The binder, an antibody Fv, covers a run of β-strands, a connecting loop and the neighbouring helices of a DUF3194 domain-containing protein from Thermocladium. This surface mixes acidic and hydrophobic side chains with accessible backbone. All structures here are predicted, and each verdict on binding comes from scoring a modelled interface, not from measurement.

Target sequence: MVPLGQERPPAEAELSRIIEIASKATADFIVSKVPRDFLEGFNVNIEVMDPQSLLISVDVDVEVTDGDAKSLADEASQYCLNILDSLISMHLRGQLDGRSDSEIIGSIQEESRGSGGSSPKP

Starting Fv: VH: EVQLVESGGGLVQPGGSLRLSCAASGFSLSIYEMHWVRQAPGKGLEWVAYIRTSYGSISYADSVKGRFTISADTSKNTAYLQMNSLRAEDTAVYYCARLVRHHGRLLLPFYWGQGTLVTVSS VL: DIQMTQSPSSLSASVGDRVTITCRASQSISKLLAWYQQKPGKAPKLLIYSASTLLSGVPSRFSGSGSGTDFTLTISSLQPEDFATYYCQQGYTYPLTFGQGTKVEIK

Here is the predicted structure of the unmutated complex.
């Protein structure tokens, strides 16, 4: 049960799980955006600067043979931050327990389809 | 543990040259933006330059453009600031900082070194 | 470039006083503003990011507010360790720019 009137950041183990899920979802996002033959590699770095205030930094590095690597990396970084927000919200509501990482990712992707095209765009 | 250590400051005559170093540990310098920020005695903070080697991104403040060159050696995990044609107004403590990117595209110099003093005087 | 103008440039106050520092951006920066504390001989220390969010370990007597162009840092009851210089910093766009600083001195 989510405590009313109290908000606490996730415990260290729970935050680690959230980061792993976000990293995987972001990797899937990057792979979905680039033809297989064009993607030479990528790295998703998620760093918790302050767990109490939830200051989280995301840095993505993408290497492609053709295309705008920096633009894709920036987009993936924002996607990752949005996924992290969703996961933290689900954690506070007790919605991560007893579910696989794949189930959780799937439910977030379903929710973000309704709002994914409404964010500020280039 | 992230650490940034500046070195190379000292006393130099106007028109002279000096090279500052920023040795990084606890992370790979190549995938982050490294910034130089200076502070003249009794004055505020002034951004000077940044580098991100993974995308070849470099930028300078107008006040130093053409006189200062920022570079990095990823094999030594060290950033450098080559300062030429030094002027009295370049007298300052020079800090290096690692940038953090947070939700909403907040640009935040989070990790700072201890600073190194450059004095430009006859 | 976005100019950040702090006010006042210095102030004298006693322990227990309420201190208010303002920062104005030359254009809207949304809430993309940070406040730093700096003591002599030390690098700046982050207090507040995103205009109003306190970093952990920062005393609750510090608060930040504002959006757009006008921002405020408040210390509700000044303590001896709070005598320092305070800077705002816009994190909205390159180049990163700082306010001129506000030196808080003991009266």
């Amino acid at each position: 049960m989510v405590p009313l009137g109290q908000e606490r950041p996730p415990a260290e183990a729970e935050l680690s799980r959230i980061i792993e899920i976000a990293s995987k979802a972001t990797a899937d996002f990057i792979v979905s955006k680039v033809p297989r033959d064009f993607l030479e590699g990528f790295n998703v770095n998620i760093e918790v600067m302050d767990p109490q205030s939830l200051l989280i930094s995301v840095d993505v590095d993408v290497e492609v043979t053709d295309g705008d690597a920096k633009s894709l990396a920036d987009e993936a970084s924002q996607y990752c931050l949005n996924i992290l927000d969703s996961l933290i919200s689900m954690h506070l509501r007790g919605q991560l327990d007893g579910r696989s990482d794949s189930e959780i990712i799937g439910s977030i992707q379903e929710e973000s389809r309704g709002s994914g095209g409404s964010s500020p765009k280039p | 543990e992230v650490q940034l250590v500046e070195s190379g400051g000292g006393l130099v005559q106007p028109g002279g040259s000096l090279r500052l170093s920023c040795a990084a540990s606890g992370f790979s310098l190549s995938i982050y933006e490294m910034h130089w920020v200076r502070q003249a005695p009794g004055k505020g903070l002034e951004w000077v330059a940044y580098i991100r080697t993974s995308y070849g991104s470099i930028s300078y403040a107008d006040s130093v453009k053409g006189r200062f060159t920022i570079s990095a050696d990823t094999s030594k995990n060290t950033a450098y600031l080559q300062m030429n044609s030094l002027r009295a107004e370049d007298t300052a403590v020079y800090y290096c900082a690692r940038l953090v990117r947070h939700h909403g595209r907040l640009l935040l110099p989070f990790y700072w070194g201890q600073g190194t003093l450059v004095t430009v005087s006859s | 470039d976005i100019q950040m103008t702090q006010s006042p440039s210095s102030l004298s106050a006693s322990v227990g006083d309420r201190v208010t520092i303002t920062c104005r951006a030359s254009q809207s920066i949304s809430k993309l503003l940070a406040w730093y504390q700096q003591k002599p001989g030390k690098a700046p220390k982050l207090l507040i990011y995103s205009a109003s969010t306190l970093l952990s370990g920062v005393p609750s007597r510090f608060s930040g507010s504002g959006s757009g162009t006008d921002f405020t840092l408040t210390i509700s009851s000044l303590q001896p360790e709070d005598f320092a210089t305070y800077y705002c910093q816009q994190g909205y766009t390159y180049p990163l720019t700082f306010g001129q600083g506000t030196k808080v001195e003991i009266k």

Numbering is sequential along each chain. Binder residues carry the prefix VH or VL, and unprefixed residues belong to the target. Each design is made from, and compared with, the best so far, called the baseline.

The first design combines VH R101W with VL Y49Q. VH Arg101, in CDR-H3, forms a salt bridge with Asp59 and a backbone hydrogen bond to Ser57, while the framework residue VL Tyr49 hydrogen-bonds to Ser53 and lies against Leu55. The predicted effect is negative. No reliable pose emerges, and either substitution could be responsible.

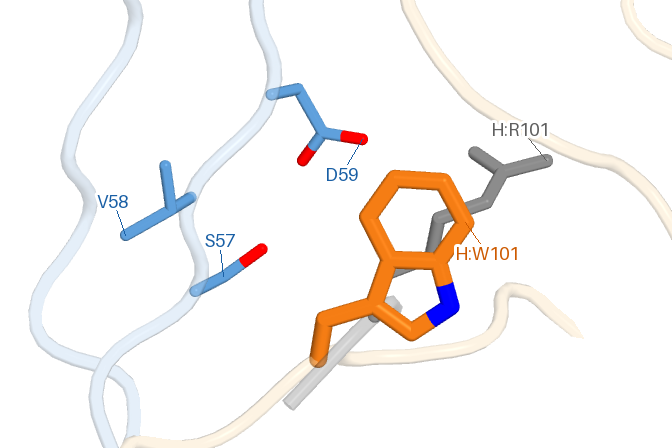
VH R101W beside Ser57, Val58 and Asp59, with the old side chain gray, the new one orange and target residues blue. Throughout, dashed lines are the polar contacts of just the one model drawn; the text goes by what most predictions agree on, which may be fewer bonds.

VH H103G removes an imidazole that hydrogen-bonds to Asp85 on a helix. The score is essentially unchanged, and the baseline stays. Glycine pairs backbone to backbone with Ile56, and CDR-H2 gains polar contacts with Asp59 and Asp61, so the histidine's bond appears replaceable.

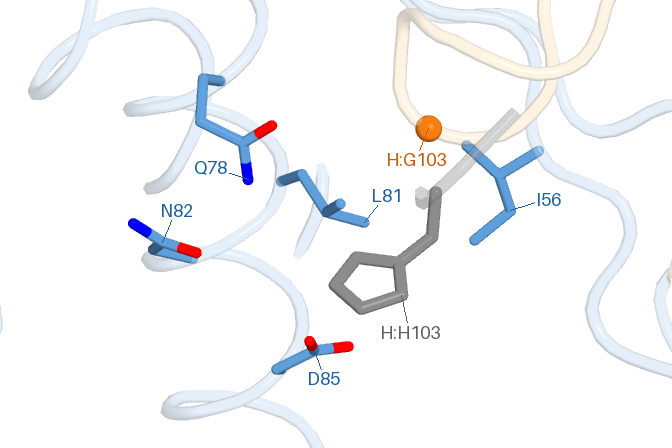
VH H103G near Ile56, Leu81 and Asp85.

VH Y32P, R98S and R101L together replace a CDR-H1 ring resting on Asp59 and the arginines paired with Glu47 and Asp59. This design is far inferior by the score and cannot be placed with confidence. Stripping positive charge from opposite an acidic strand is a plausible cause, although proline may also distort CDR-H1.

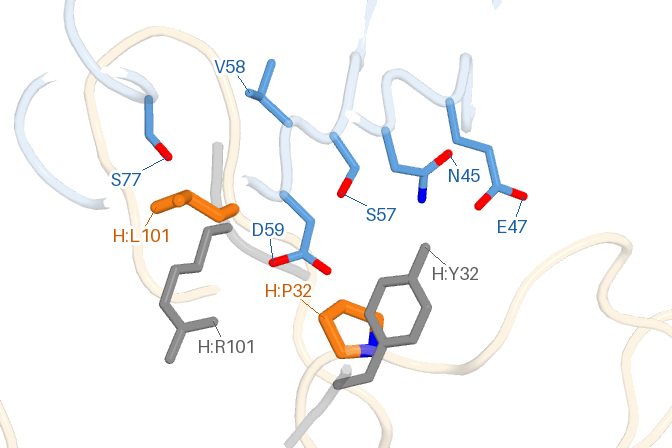
VH R101L and Y32P with Asn45, Glu47, Ser57 and Asp59.

VH H103L again gives up the bond to Asp85, this time alongside VL T53I, at a CDR-L2 position that only grazes Ser53. The predicted effect is positive, and both mutations enter the baseline. VH Leu103 pairs with the Ile56 backbone and nestles against Ile56, Leu81 and Leu84, while VL Ile53 stays peripheral. Burying this greasy patch between strand and helix could explain the gain, though the pair leaves credit unsettled.

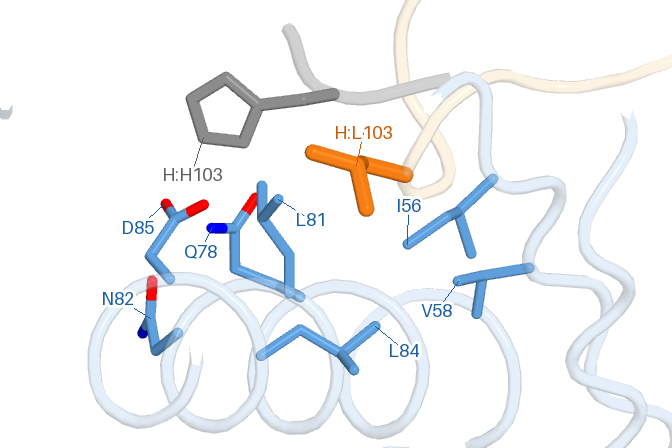
VH H103L among Ile56, Leu81, Leu84 and Asp85.

VH R101P alters a residue whose backbone now bonds to both Ser57 and Val58. By the score it is far inferior, with no dependable pose. Proline lacks an amide hydrogen and restricts the main chain, so it probably disrupts pairing with the strand, besides removing the charge.

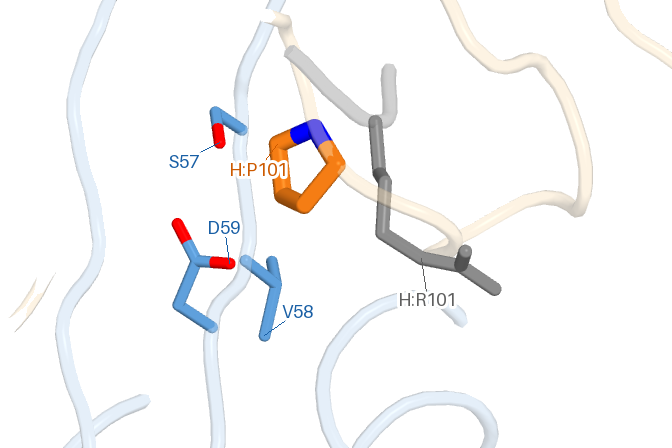
VH R101P opposite Ser57, Val58 and Asp59.

VH R105H exchanges a CDR-H3 arginine that leans on Leu81. The design is superior by the score and becomes the baseline. Histidine contacts Gln78 as well as Leu81, suggesting that a compact ring suits this uncharged stretch of helix better than a long cation does.

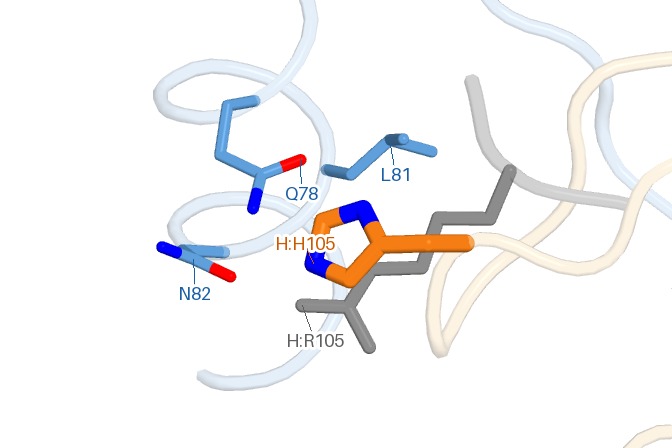
VH R105H beside Gln78, Leu81 and Asn82.

The next design carries VH S54A, VL Y49W and VL L55V. The serine barely reaches Asp61, the tyrosine bonds to Ser53 and the Leu55 backbone, and the leucine rests on Asp50. The predicted effect is strongly negative. Tryptophan keeps a bond to Ser53 but loses those to the backbone, valine falls away from Asp50, and alanine remains marginal. A looser VL grip around the target loop is a likely contributor.

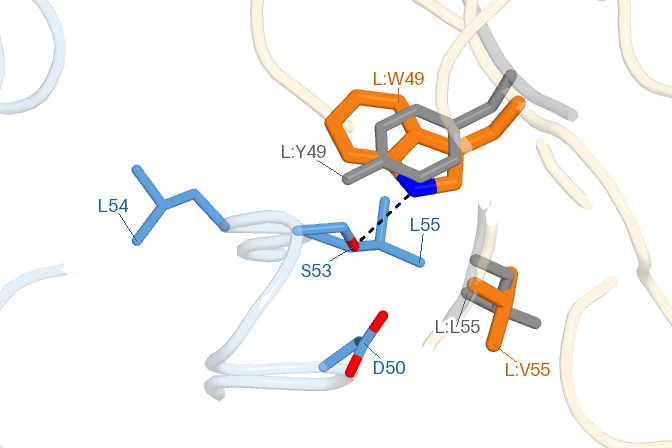
VL Y49W and L55V with Asp50, Ser53, Leu54 and Leu55.

VH P109F, F110Y and Y111P rewrite the end of CDR-H3. VH Pro109 has no lasting contact, VH Phe110 covers Met49 and Leu55, and VH Tyr111 touches Met49. The result is superior by the score, and all three are carried forward. Only VH Tyr110 steadily touches the target, with the same partners as before. Elsewhere, VH Tyr32 reaches Met49, CDR-H2 bonds to Asp61, and VH Arg98 leaves Glu47. A reshaped loop may be responsible, but no single mutation can be credited.

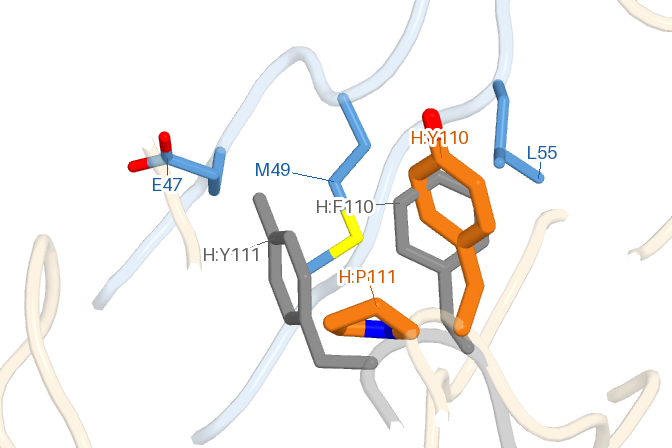
VH F110Y and Y111P near Glu47, Met49 and Leu55.

VH I31L, Y55S and H102R come next. The isoleucine touches Asn45; the CDR-H2 tyrosine bonds to the Val60 and Val62 backbone and lies across Ala69, Lys70 and Ala73; the histidine contacts Leu55 and bonds to the Ile56 backbone. This combination is far inferior by the score. Leucine preserves its contact, but serine abandons the helix, arginine shifts its bond to Leu54, and VH Arg101 loses Asp59. The missing aromatic ring and the displaced CDR-H3 bond are both suspects.

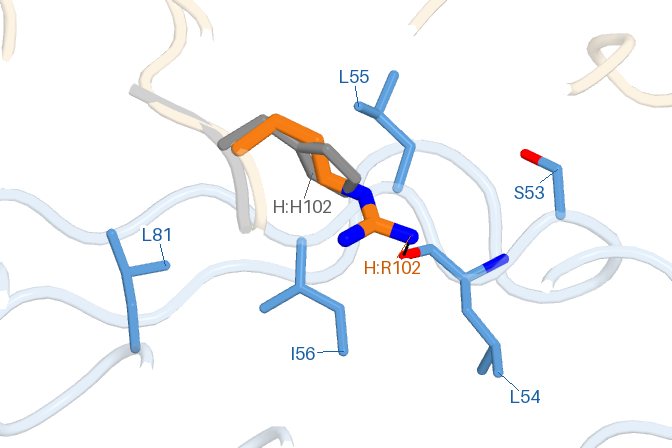
VH H102R beside Leu54, Leu55 and Ile56.

VH Y32F deletes the hydroxyl of a residue that bonds to Asn45 and touches Met49 and Asp59. The predicted effect is neutral, leaving the baseline in place. Phenylalanine retains only Asp59, while VH Arg98 recovers Glu47, which may compensate.

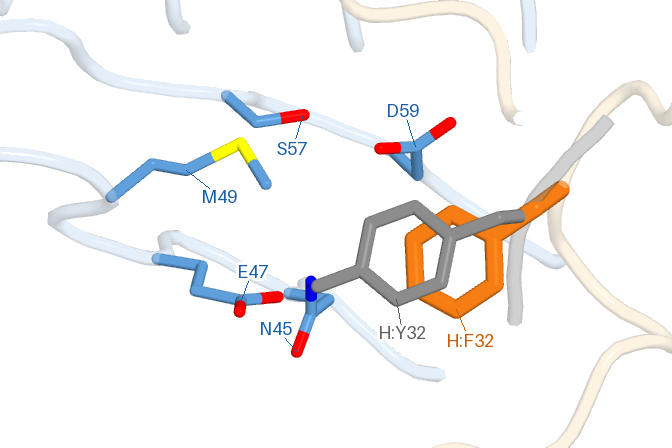
VH Y32F with Asn45, Glu47, Met49 and Asp59.

VH Y32D changes the same tyrosine, together with R101Y, at the arginine holding Ser57, Val58 and Asp59, and L103I, at the leucine against Leu84. The predicted effect is strongly negative, and no convincing pose is found. Adding an acid near Asp59 while removing its cationic partner probably makes the surfaces electrostatically incompatible.

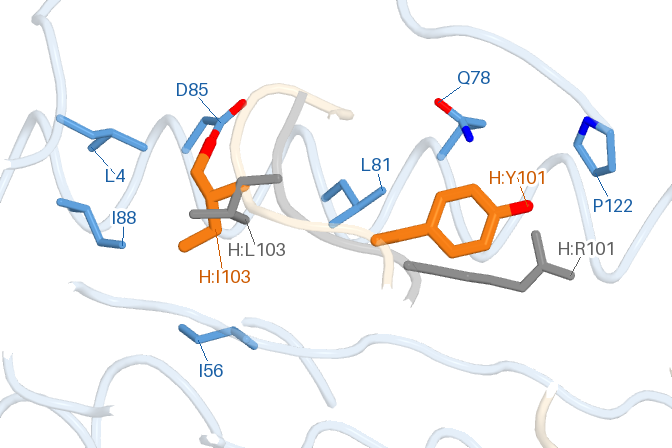
VH L103I and R101Y with Ile56, Leu81, Asp85 and Ile88.

VH S30L and the reversion VL I53T affect residues that merely brush Asp61 and Ser53, respectively. The score hardly moves, and neither is retained. Both replacements stay at the fringe, which suggests that the earlier gain owed more to VH H103L than to VL T53I.

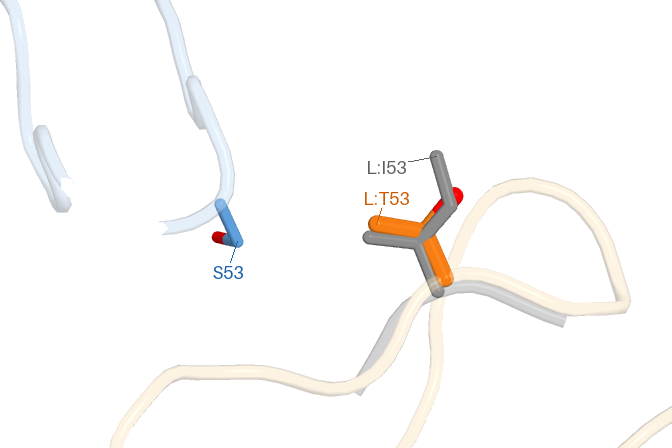
VL I53T next to Ser53.

VH Y110A removes the ring over Met49 and Leu55, while VL L54Y changes a residue scarcely in contact with Ser53. The design is inferior by the score. Alanine only skims Met49, and the new tyrosine makes a backbone bond to Gln6. Uncovering the hydrophobic face of the strands is the likelier cost.

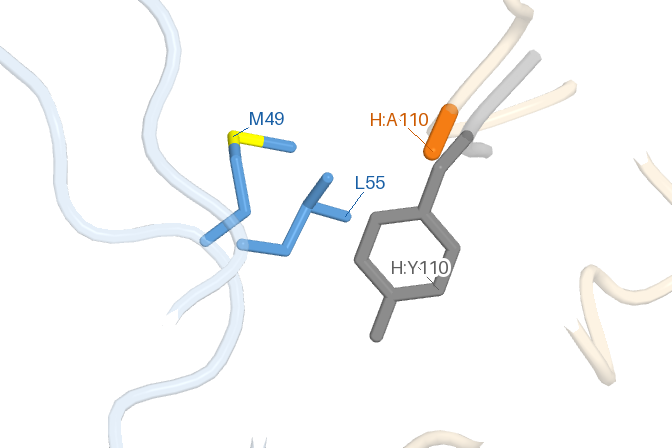
VH Y110A with Met49 and Leu55.

VH V100M replaces a valine seated on Met49 and Ser57, and VL Y49R replaces the tyrosine holding Ser53 and Leu55. Here the predicted effect is strongly negative. Methionine extends to Leu55, but arginine keeps only a bond to the Ser53 backbone. Every design that changes VL Tyr49 has fared poorly, consistent with a need for its ring and hydroxyl, though it is never changed alone.

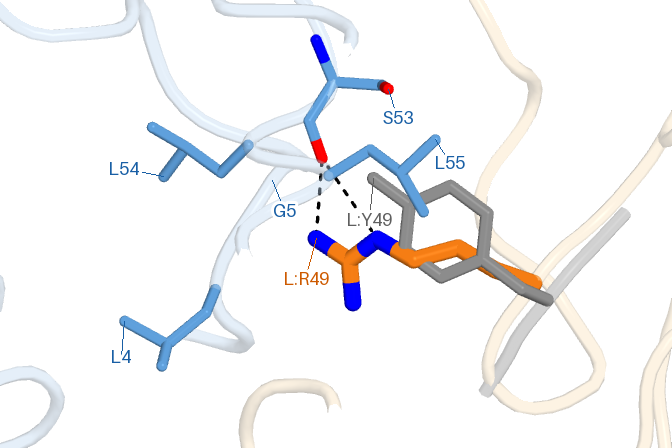
VL Y49R beside Ser53, Leu54 and Leu55.

VH Y32I, Y55S and L103F alter the contacts with Asn45, Met49 and Asp59, with the region from Val60 to Ala73, and with Leu84, respectively. By the score, the design is inferior. Phenylalanine spreads over Ile56, Leu84, Asp85 and Ile88, and isoleucine keeps Asp59, but serine makes no stable contact and VH Arg101 again loses its salt bridge. Extra packing apparently fails to offset these losses.

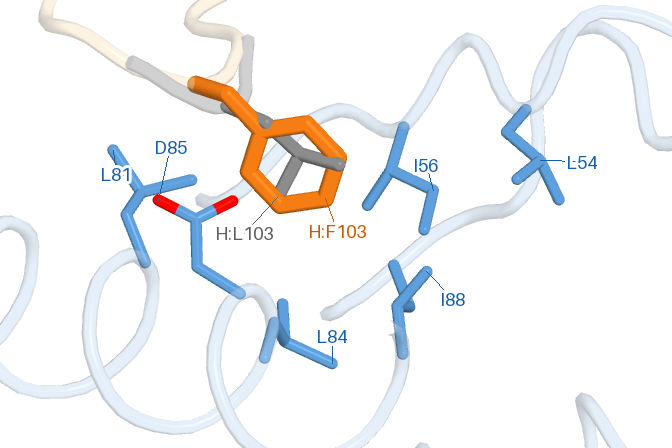
VH L103F among Ile56, Leu84, Asp85 and Ile88.

VH Y32A cuts the tyrosine touching Asn45, Met49 and Asp59 back to a methyl group. The predicted effect is neutral, so the baseline stands. Alanine makes no lasting contact, but VH Arg98 now pairs with Glu47 and Asp59, apparently making up for the ring.

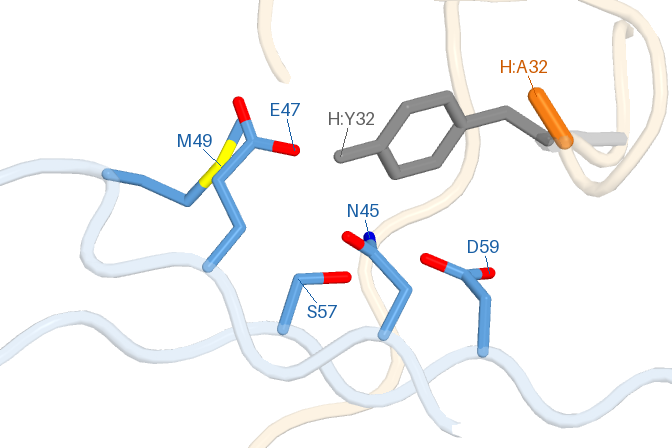
VH Y32A with Asn45, Glu47, Met49 and Asp59.

VH G104T is paired with VL S56K. The glycine backbone bonds to Asp85, while the serine holds Asp50 through both backbone and side chain and touches Gln52. This design is far inferior by the score. Threonine loses Asp85, neighbouring CDR-H3 contacts shift, and lysine keeps only the backbone bond, forming no salt bridge. Both sites may need a small residue, although their effects cannot be separated.

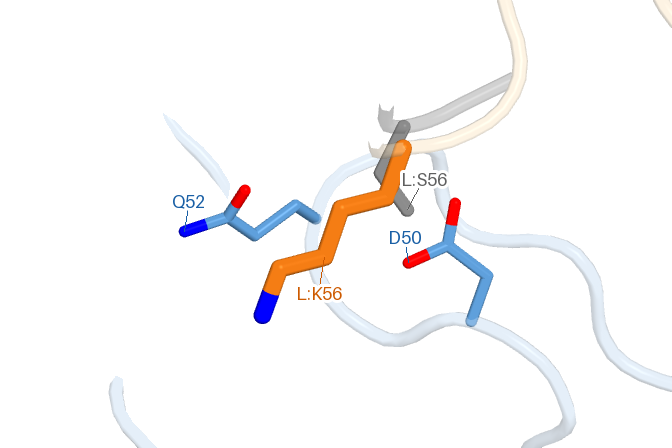
VL S56K beside Asp50 and Gln52.

The best design overall carries VH H103L, R105H, P109F, F110Y and Y111P with VL T53I. It is far superior to the starting Fv by the score, and its interface is predicted with confidence.

Final Fv: VH: EVQLVESGGGLVQPGGSLRLSCAASGFSLSIYEMHWVRQAPGKGLEWVAYIRTSYGSISYADSVKGRFTISADTSKNTAYLQMNSLRAEDTAVYYCARLVRHLGHLLLFYPWGQGTLVTVSS VL: DIQMTQSPSSLSASVGDRVTITCRASQSISKLLAWYQQKPGKAPKLLIYSASILLSGVPSRFSGSGSGTDFTLTISSLQPEDFATYYCQQGYTYPLTFGQGTKVEIK

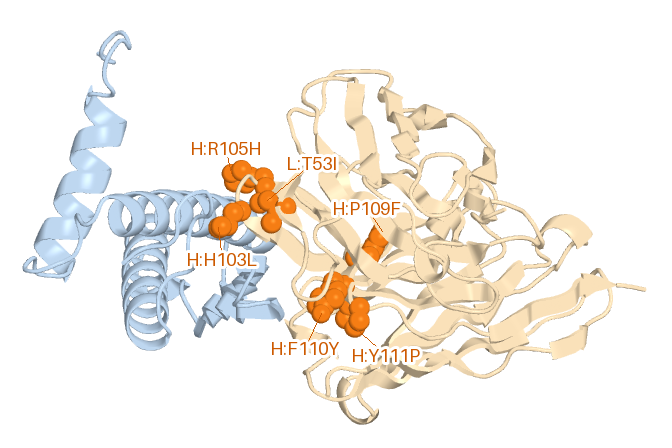
The final complex, with the target pale blue, the binder pale orange and side chains that differ from the start as orange spheres.

The predictions favor a CDR-H3 that runs along the strand from Ile56 to Asp59, with VH Arg101 supplying backbone bonds and a countercharge and VH His102 bonding to Ile56. Toward the helix, they favor a hydrophobic residue at VH 103, glycine at VH 104 and a compact histidine at VH 105. Aromatic rings appear to anchor the flanks: VH Tyr55 on Ala69, Lys70 and Ala73, VH Tyr110 on Met49 and Leu55, and VL Tyr49 on Ser53 and Leu55. VL Leu55 and the small, polar VL Ser56 complete the hold on Asp50.

VH 30 and VL 53 appear permissive, and VH 32 accepts phenylalanine or alanine. The predictions argue most directly against proline at VH 101. On the weaker evidence of combined mutations, they also disfavor other replacements of that arginine, an acid facing Asp59, loss of the anchoring rings, and larger side chains at VH 104 or VL 56.